The binder, an antibody Fv, covered a stretch of strands, a loop and neighbouring helices on a HypC/HybG/HupF family hydrogenase formation chaperone from Planctomycetota. All structures and binding effects here were computed rather than measured, and may be mistaken.

Target sequence: MCLAIPGRVVRWIERESPFCEAEIQFFEVYRKCNMSCVPEAEEGDYVIVHAGVAISKVDTAIAEQLLIEISSSDVWDELHGSEA

Starting Fv: VH: DVQLQESGPSLVKPSQTLSLTCSVTGDSISRDGWSWIRKFPGNRLEYMGYVYVGGITRYNPSLKSRISITRDTSKNQYYLDLNSVTTEDTATYYCANSQLEYWGQGTLVTVSA VL: DIVLTQSPATLSVTPGNSVSLSCRASQSVDEFLHWYQQKSHESPRLLIKYASDRMSGIPSRFSGSGSGTDFTLSINSVETEDFGMYFCQQDEKAPLTFGGGTKLEIK

In silico complex, binder last:
């Protein structure tokens, strides 16, 4: 099963195309992700990331609920352990 | 500006629970994740764990059976409980935000009979 | 756990000279390697994120390089305020880990 983990936008690194990039938080780890598909995202927003690219915004309440469900299941451990 | 301050006892006896408080000012703790880190004698740093937005916790596996991190958003505080301490838990304990950018001053906790 | 090995353990330098501090990871951490400074009686201060991205307010004499397993923090023309401990830290894989540190001291 492929499960998309919501990430929290922490800091924009570059907002100008073509290098659109932000620091995204996935639980205790942070990743630089391409933001070209979500140029409207702001710090504190949640995004869905696939293959290093933020593909859509997610409503905060929905994202937080998903994170709770992910953190309470074995699926997160499998995704985290399988490789970034 | 975000400021963090650790408080709690400086001396704890073996087998007891080490309990610390981190008080946060300048930001609401409900909007971020918050970590505990400790520094042993000899300058070894250990990431202990954190409490995330929504109250989710994740712990270093080395401490998982002994550690609890909780928060009280109404007091803008979060807490560390470390059970069944030994002298090997003697360290300076730091609270920090999840990015490890803002740190408290640190508090030395000695575990001694 | 990913082990970060810093070398040398102690580096003695005369102010004005340049130095390089090494951090080697037991497995690739890509660019997810960060550098901290800790002076006596102070908390750690984040200097560099993502191997090479200097934090706001950090003097330009600090620079970072590397990726994968080998990383370097360079301090060009060391100043007296730079003496203290330097730590690398990775967040490529949980649990987050720190290096053993390099003490930078006056020669």
């Amino acid at each position: 099963m492929c499960l998309a983990i919501p990430g929290r936008v922490v800091r924009w690194i570059e907002r100008e195309s073509p290098f659109c990039e932000a620091e995204i938080q996935f639980f205790e780890v942070y990743r630089k992700c391409n933001m070209s598909c979500v140029p409207e995202a702001e710090e504190g927003d949640y995004v869905i990331v696939h293959a290093g690219v933020a593909i859509s915004k997610v409503d905060t309440a929905i994202a937080e609920q998903l994170l709770i469900e992910i953190s309470s299941s074995d699926v997160w451990d499998e995704l985290h352990g399988s490789e970034a | 500006d975000v400021q963090l301050q650790e408080s709690g006892p400086s001396l704890v006896k073996p087998s007891q629970t080490l309990s610390l408080t981190c008080s946060v000012t300048g930001d609401s703790i409900s909007r971020d994740g918050w970590s505990w880190i400790r520094k042993f004698p000899g300058n070894r740093l250990e990431y202990m764990g954190y409490v995330y937005v929504g109250g989710i916790t994740r712990y270093n596996p080395s401490l998982k059976s002994r550690i609890s991190i909780t928060r009280d958003t109404s007091k803008n505080q979060y807490y560390l409980d470390l059970n069944s301490v030994t002298t090997e838990d003697t360290a300076t304990y730091y609270c920090a935000n999840s990015q490890l950018e803002y740190w408290g001053q640190g508090t030395l906790v000695t575990v001694s009979a | 756990d990913i082990v970060l090995t810093q070398s040398p353990a102690t580096l003695s330098v005369t102010p004005g000279n340049s130095v390089s501090l090494s951090c080697r990871a037991s497995q690739s951490v890509d660019e997810f390697l960060h550098w901290y400074q800790q002076k006596s009686h102070e908390s750690p201060r984040l200097l560099i994120k993502y191997a090479s991205d200097r934090m706001s307010g950090i003097p330009s004499r600090f620079s970072g390089s590397g990726s994968g397993t080998d990383f370097t923090l360079s301090i060009n023309s060391v100043e007296t305020e730079d003496f203290g401990m330097y730590f690398c830290q990775q967040d490529e894989k949980a649990p987050l880990t720190f290096g053993g540190g390099t003490k930078l001291e006056i020669k």

Residues are numbered sequentially along each chain, not by an antibody scheme. At the start, heavy-chain CDR-H2 lay against the target's loop residues Phe27 and Glu28 and the helix bearing Leu67 and Ile68, while CDR-H3 met target Tyr30. The light chain faced the target's charged strand residues Glu23, Arg31 and Lys32.

## Step 1: Heavy-chain Asp32

Mutating heavy-chain Asp32 to Ile left predicted binding about the same, and the parent sequence was kept. This CDR-H1 aspartate had formed a salt bridge with target Arg8, which isoleucine only grazed. Light-chain Asp91 also lost its backbone hydrogen bond to target Arg31. The salt bridge apparently contributed little on balance.

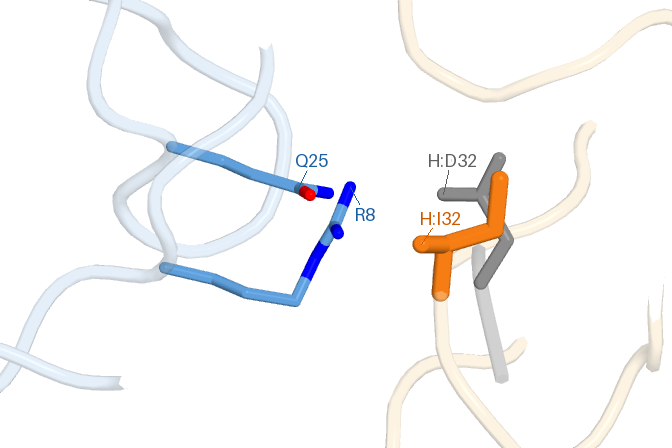
Heavy-chain Asp32 (gray) to Ile (orange), with target Arg8 and Gln25 in blue. In every panel, a dashed line is a polar contact in that particular model; a bond that most other predictions lack is treated as absent in the text.

## Step 2: Light-chain Asp91

Light-chain Asp91 to Asn made predicted binding much stronger and was carried forward. In CDR-L3, asparagine retained the backbone hydrogen bond to target Arg31, added hydrogen bonds to the backbone of target Glu28 and Tyr30, and rested against Val29 between them. Heavy-chain Gln99 lost a backbone bond to target Tyr30. An amide can donate hydrogen bonds to backbone carbonyls where a carboxylate cannot, which probably explained the gain.

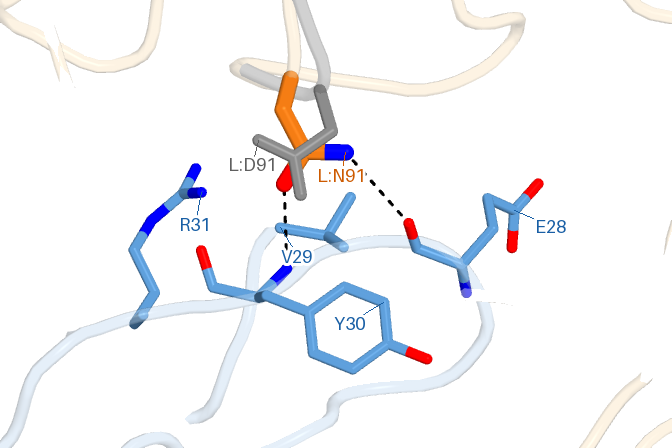
Light-chain Asp91 to Asn, with target Glu28, Val29, Tyr30 and Arg31.

## Step 3: Light-chain Leu96

Light-chain Leu96 to Lys was computed to be strongly unfavorable and was dropped. Like leucine, the CDR-L3 lysine lay against target Glu28, and it added a hydrogen bond to that residue's backbone. However, light-chain Asn91 lost its bonds to the backbone of target Glu28 and Tyr30, suggesting that lysine disturbed a more valuable arrangement.

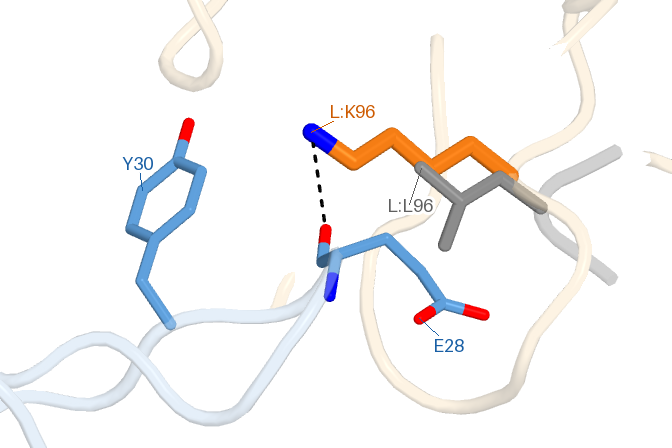
Light-chain Leu96 to Lys, with target Glu28 and Tyr30.

## Step 4: Light-chain Lys49

With light-chain Lys49 mutated to His, predicted binding was much weaker, so lysine stayed. This framework residue had formed a salt bridge with target Glu23, despite sitting near the like charge of target Arg11. Histidine hydrogen-bonded to Arg11 but gave up the bridge, and losses elsewhere included the bond from light-chain Asn91 to target Glu28. A shorter, mostly neutral side chain probably served Glu23 poorly.

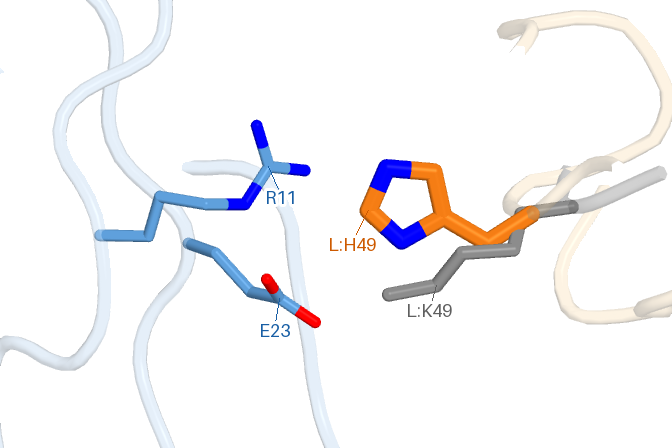
Light-chain Lys49 to His, with target Arg11 and Glu23.

## Step 5: Light-chain Asp53

Changing light-chain Asp53 to Leu weakened predicted binding, and the parent sequence stood. The CDR-L2 aspartate had paired with target Lys32, whereas leucine found no lasting contact. Elsewhere, heavy-chain Glu101 gained a salt bridge with target Arg11 but approached the like-charged target Glu23, which lost a hydrogen bond from heavy-chain Gln99. Losing the Lys32 pairing was the simplest explanation.

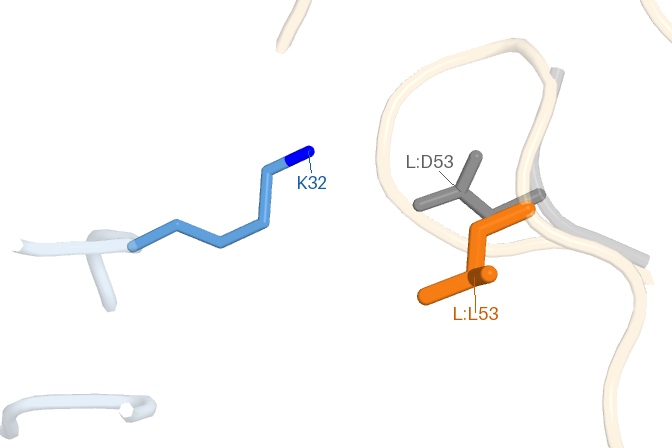
Light-chain Asp53 to Leu, with target Lys32.

## Step 6: Heavy-chain Ile56

Heavy-chain Ile56 to Phe was computed to be favorable and joined the parent sequence. In the parent's model, this CDR-H2 isoleucine touched target Leu67 and Ile68; phenylalanine also reached target Phe27 and Ser71. Nearby, heavy-chain Tyr52 traded contact with Phe27 for a hydrogen bond to target Tyr46. The broader ring probably covered this largely hydrophobic patch more fully.

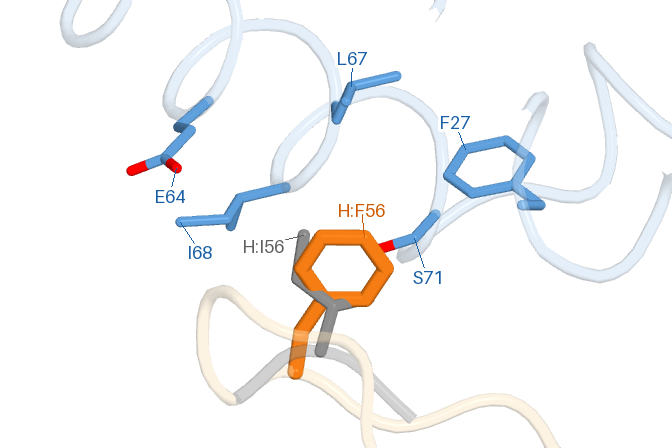
Heavy-chain Ile56 to Phe, with target Phe27, Leu67, Ile68 and Ser71.

## Step 7: Heavy-chain Arg31

Heavy-chain Arg31 to Asn made little difference to predicted binding and was not adopted. The CDR-H1 arginine had hydrogen-bonded through its backbone to target Arg8, while asparagine made no consistent contact. As in step 1, the link to Arg8 seemed dispensable.

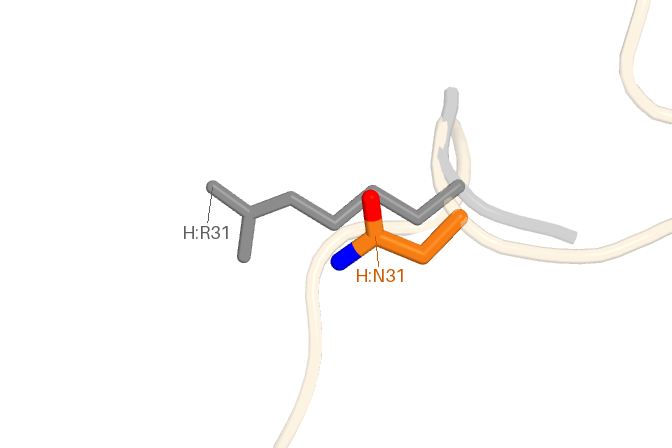
Heavy-chain Arg31 to Asn, with no target residue near enough to draw.

## Step 8: Heavy-chain Tyr50

The mutation of heavy-chain Tyr50 to Phe was computed to be roughly neutral, so tyrosine remained in CDR-H2. Removing the hydroxyl eliminated hydrogen bonds to the backbone of target Phe27 and Glu28, but the ring still lay against both. Light-chain Glu92 gained contact with target His80. The ring appeared to matter more than its hydroxyl.

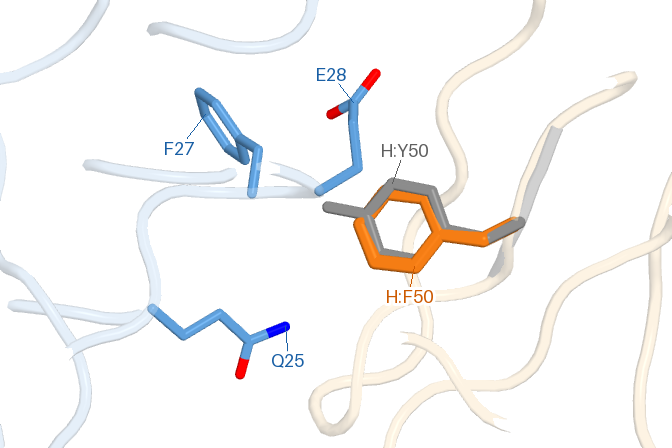
Heavy-chain Tyr50 to Phe, with target Gln25, Phe27 and Glu28.

## Step 9: Heavy-chain Arg58

Heavy-chain Arg58 to Lys gave weaker predicted binding and was discarded. Lysine preserved this CDR-H2 position's salt bridges with target Glu28 and Asp77, but not its packing against target Phe27 and Glu28. The hydrogen bonds of heavy-chain Tyr50 and Tyr52 also rearranged. Charge alone seemed insufficient, perhaps because arginine's flat guanidinium group also offered a packing surface.

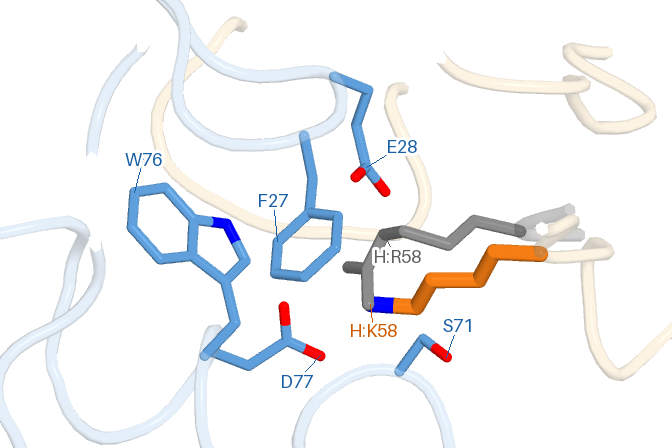
Heavy-chain Arg58 to Lys, with target Phe27, Glu28, Trp76 and Asp77.

## Step 10: Light-chain Leu96

Mutating light-chain Leu96 to Phe made predicted binding far weaker, and leucine was retained. Leucine had sat against target Glu28, but the mutant complex could not be modelled reliably, leaving no contacts to compare. The ring may have been too bulky for the site.

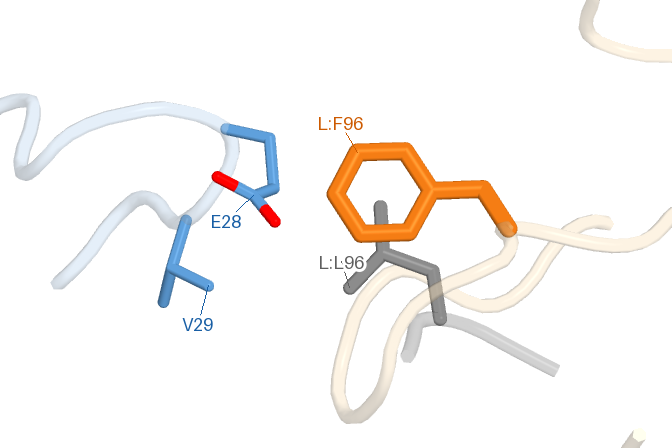
Light-chain Leu96 to Phe, with target Glu28 and Val29.

## Step 11: Light-chain Phe32

Light-chain Phe32 to Gln strengthened predicted binding and entered the parent sequence. In CDR-L1, glutamine kept the packing against target Arg31 and added a hydrogen bond to the backbone of target Tyr30. Light-chain Asp30 gained a salt bridge with that arginine, while light-chain Asn91 and Glu92 lost their backbone bonds to it. Once again, an amide seemed well suited to this strand's accessible backbone.

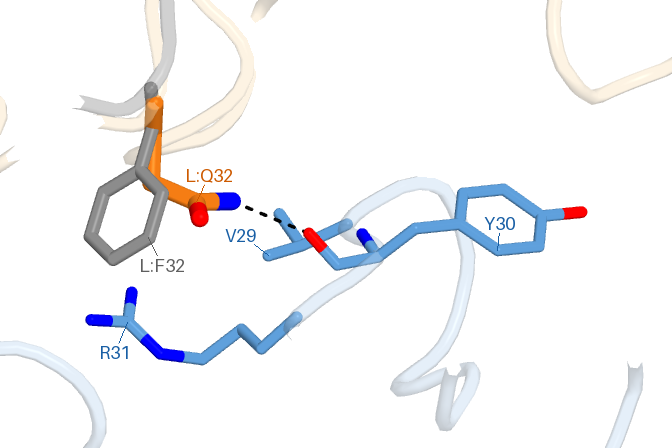
Light-chain Phe32 to Gln, with target Val29, Tyr30 and Arg31.

## Step 12: Heavy-chain Gln99

Trimming heavy-chain Gln99 to Ala left predicted binding essentially unchanged, and glutamine stayed. Either residue at this CDR-H3 position touched target Tyr30, although with alanine, light-chain Glu92 lost its backbone hydrogen bond to target His80. The longer side chain apparently added little in this parent sequence.

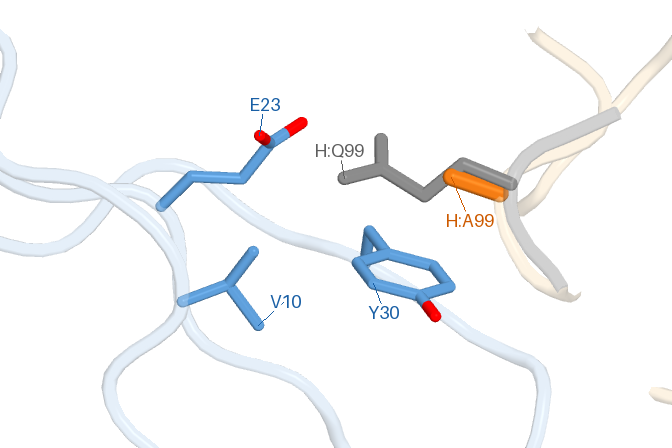
Heavy-chain Gln99 to Ala, with target Val10, Glu23 and Tyr30.

## Step 13: Light-chain Ala94

Light-chain Ala94 to Ile was computed to be unfavorable and was not kept. Isoleucine maintained this CDR-L3 position's contact with target Glu28 and also reached target Trp76, so the contacts did not explain the result. A branched hydrophobic group may have crowded the charged Glu28.

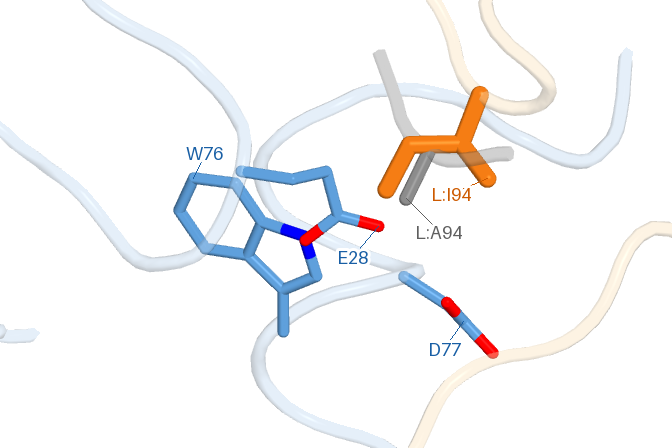
Light-chain Ala94 to Ile, with target Glu28, Trp76 and Asp77.

## Step 14: Heavy-chain Tyr50

Heavy-chain Tyr50 to Phe, now in a parent sequence carrying light-chain Gln32, again had no clear effect on predicted binding and was set aside. The hydrogen bonds to the backbone of target Phe27 and Glu28 disappeared while ring packing persisted, and heavy-chain Tyr52 gained contact with Phe27. The repeat supported the view that the hydroxyl was optional.

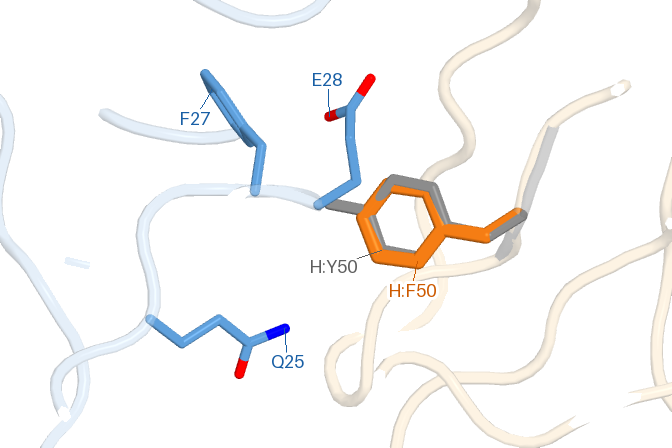
Heavy-chain Tyr50 to Phe, beside target Gln25, Phe27 and Glu28.

## Step 15: Light-chain Glu92

After light-chain Glu92 was mutated to Tyr, predicted binding held about level, and the parent sequence was unchanged. The CDR-L3 glutamate had made a salt bridge with target Arg31 and a backbone hydrogen bond to target His80. Tyrosine merely brushed these residues and target Val29 and Gly81. Light-chain Asp30 may have been a sufficient charge partner for Arg31.

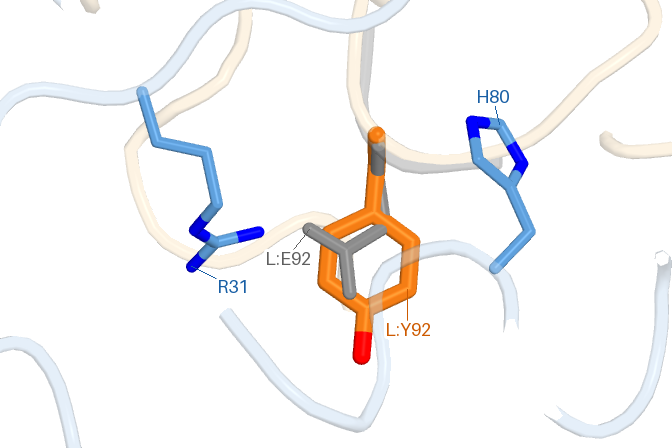
Light-chain Glu92 to Tyr, with target Arg31 and His80.

## Step 16: Light-chain Asp30

Light-chain Asp30 to Glu was computed to be about neutral and was not carried forward. Both acids formed a salt bridge from CDR-L1 to target Arg31, though light-chain Glu92 lost its backbone bond to target His80. The flexible arginine could presumably accommodate either length.

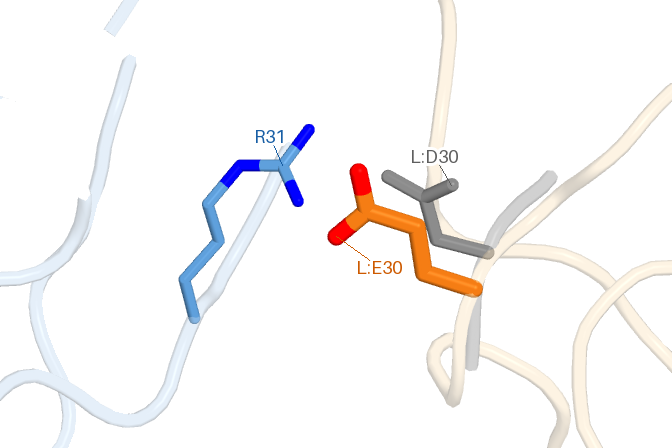
Light-chain Asp30 to Glu, with target Arg31.

## Step 17: Light-chain Gln32

Changing light-chain Gln32 to Asp was computed to be highly unfavorable, so glutamine remained. Aspartate formed a salt bridge with target Arg31 but lost the packing against it and the hydrogen bond to the backbone of target Tyr30. Light-chain Asp30 lost its own bridge to Arg31, while light-chain Glu92 regained a backbone bond there. The mutation seemed to swap one salt bridge for another at the cost of a useful donor.

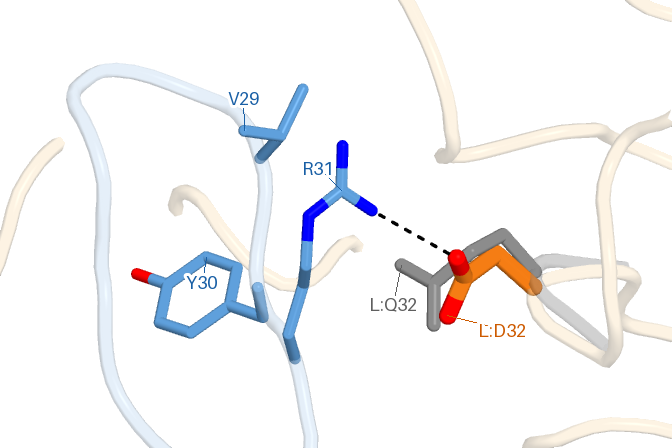
Light-chain Gln32 to Asp, with target Val29, Tyr30 and Arg31.

## The resulting design

The best design combined light-chain Asp91 to Asn, heavy-chain Ile56 to Phe and light-chain Phe32 to Gln. Its predicted binding was much stronger than that of the starting Fv, and its interface was modelled with confidence.

Final Fv: VH: DVQLQESGPSLVKPSQTLSLTCSVTGDSISRDGWSWIRKFPGNRLEYMGYVYVGGFTRYNPSLKSRISITRDTSKNQYYLDLNSVTTEDTATYYCANSQLEYWGQGTLVTVSA VL: DIVLTQSPATLSVTPGNSVSLSCRASQSVDEQLHWYQQKSHESPRLLIKYASDRMSGIPSRFSGSGSGTDFTLSINSVETEDFGMYFCQQNEKAPLTFGGGTKLEIK

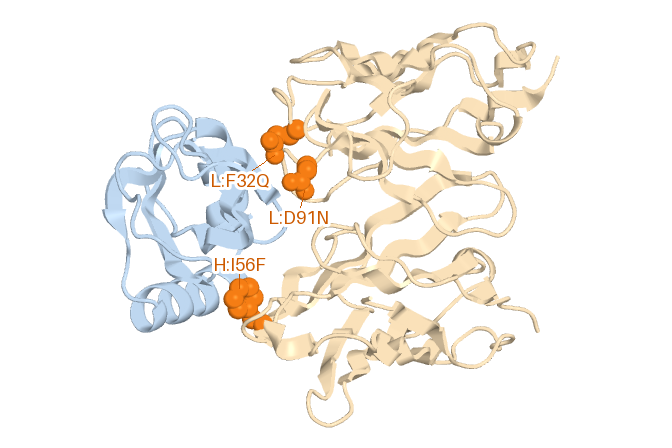
The final complex, with the target pale blue, the binder pale orange and the mutated side chains as orange spheres.

## What the predictions favored

Along the target's backbone from Glu28 to Tyr30, the predictions favored neutral hydrogen-bond donors: Asn at light-chain 91 and Gln at light-chain 32. Aspartate fared far worse at both, despite the nearby target Arg31. Over target Phe27, Leu67 and Ile68, they favored an aromatic ring at heavy-chain 56, and against the target's loop they accepted Tyr or Phe at heavy-chain 50.

The charges that seemed worth preserving were heavy-chain Arg58 against target Glu28 and Asp77, light-chain Lys49 against target Glu23, and light-chain Asp53 against target Lys32. Heavy-chain 31, 32 and 99 and light-chain 30 and 92 each tolerated the one substitution tried, without predicted gain.

Around target Glu28, the models favored keeping the modest nonpolar side chains of light-chain Ala94 and Leu96. They argued against added bulk at either position, a positive charge at 96, and new contacts made at the expense of the amides' hydrogen bonds to the target's backbone.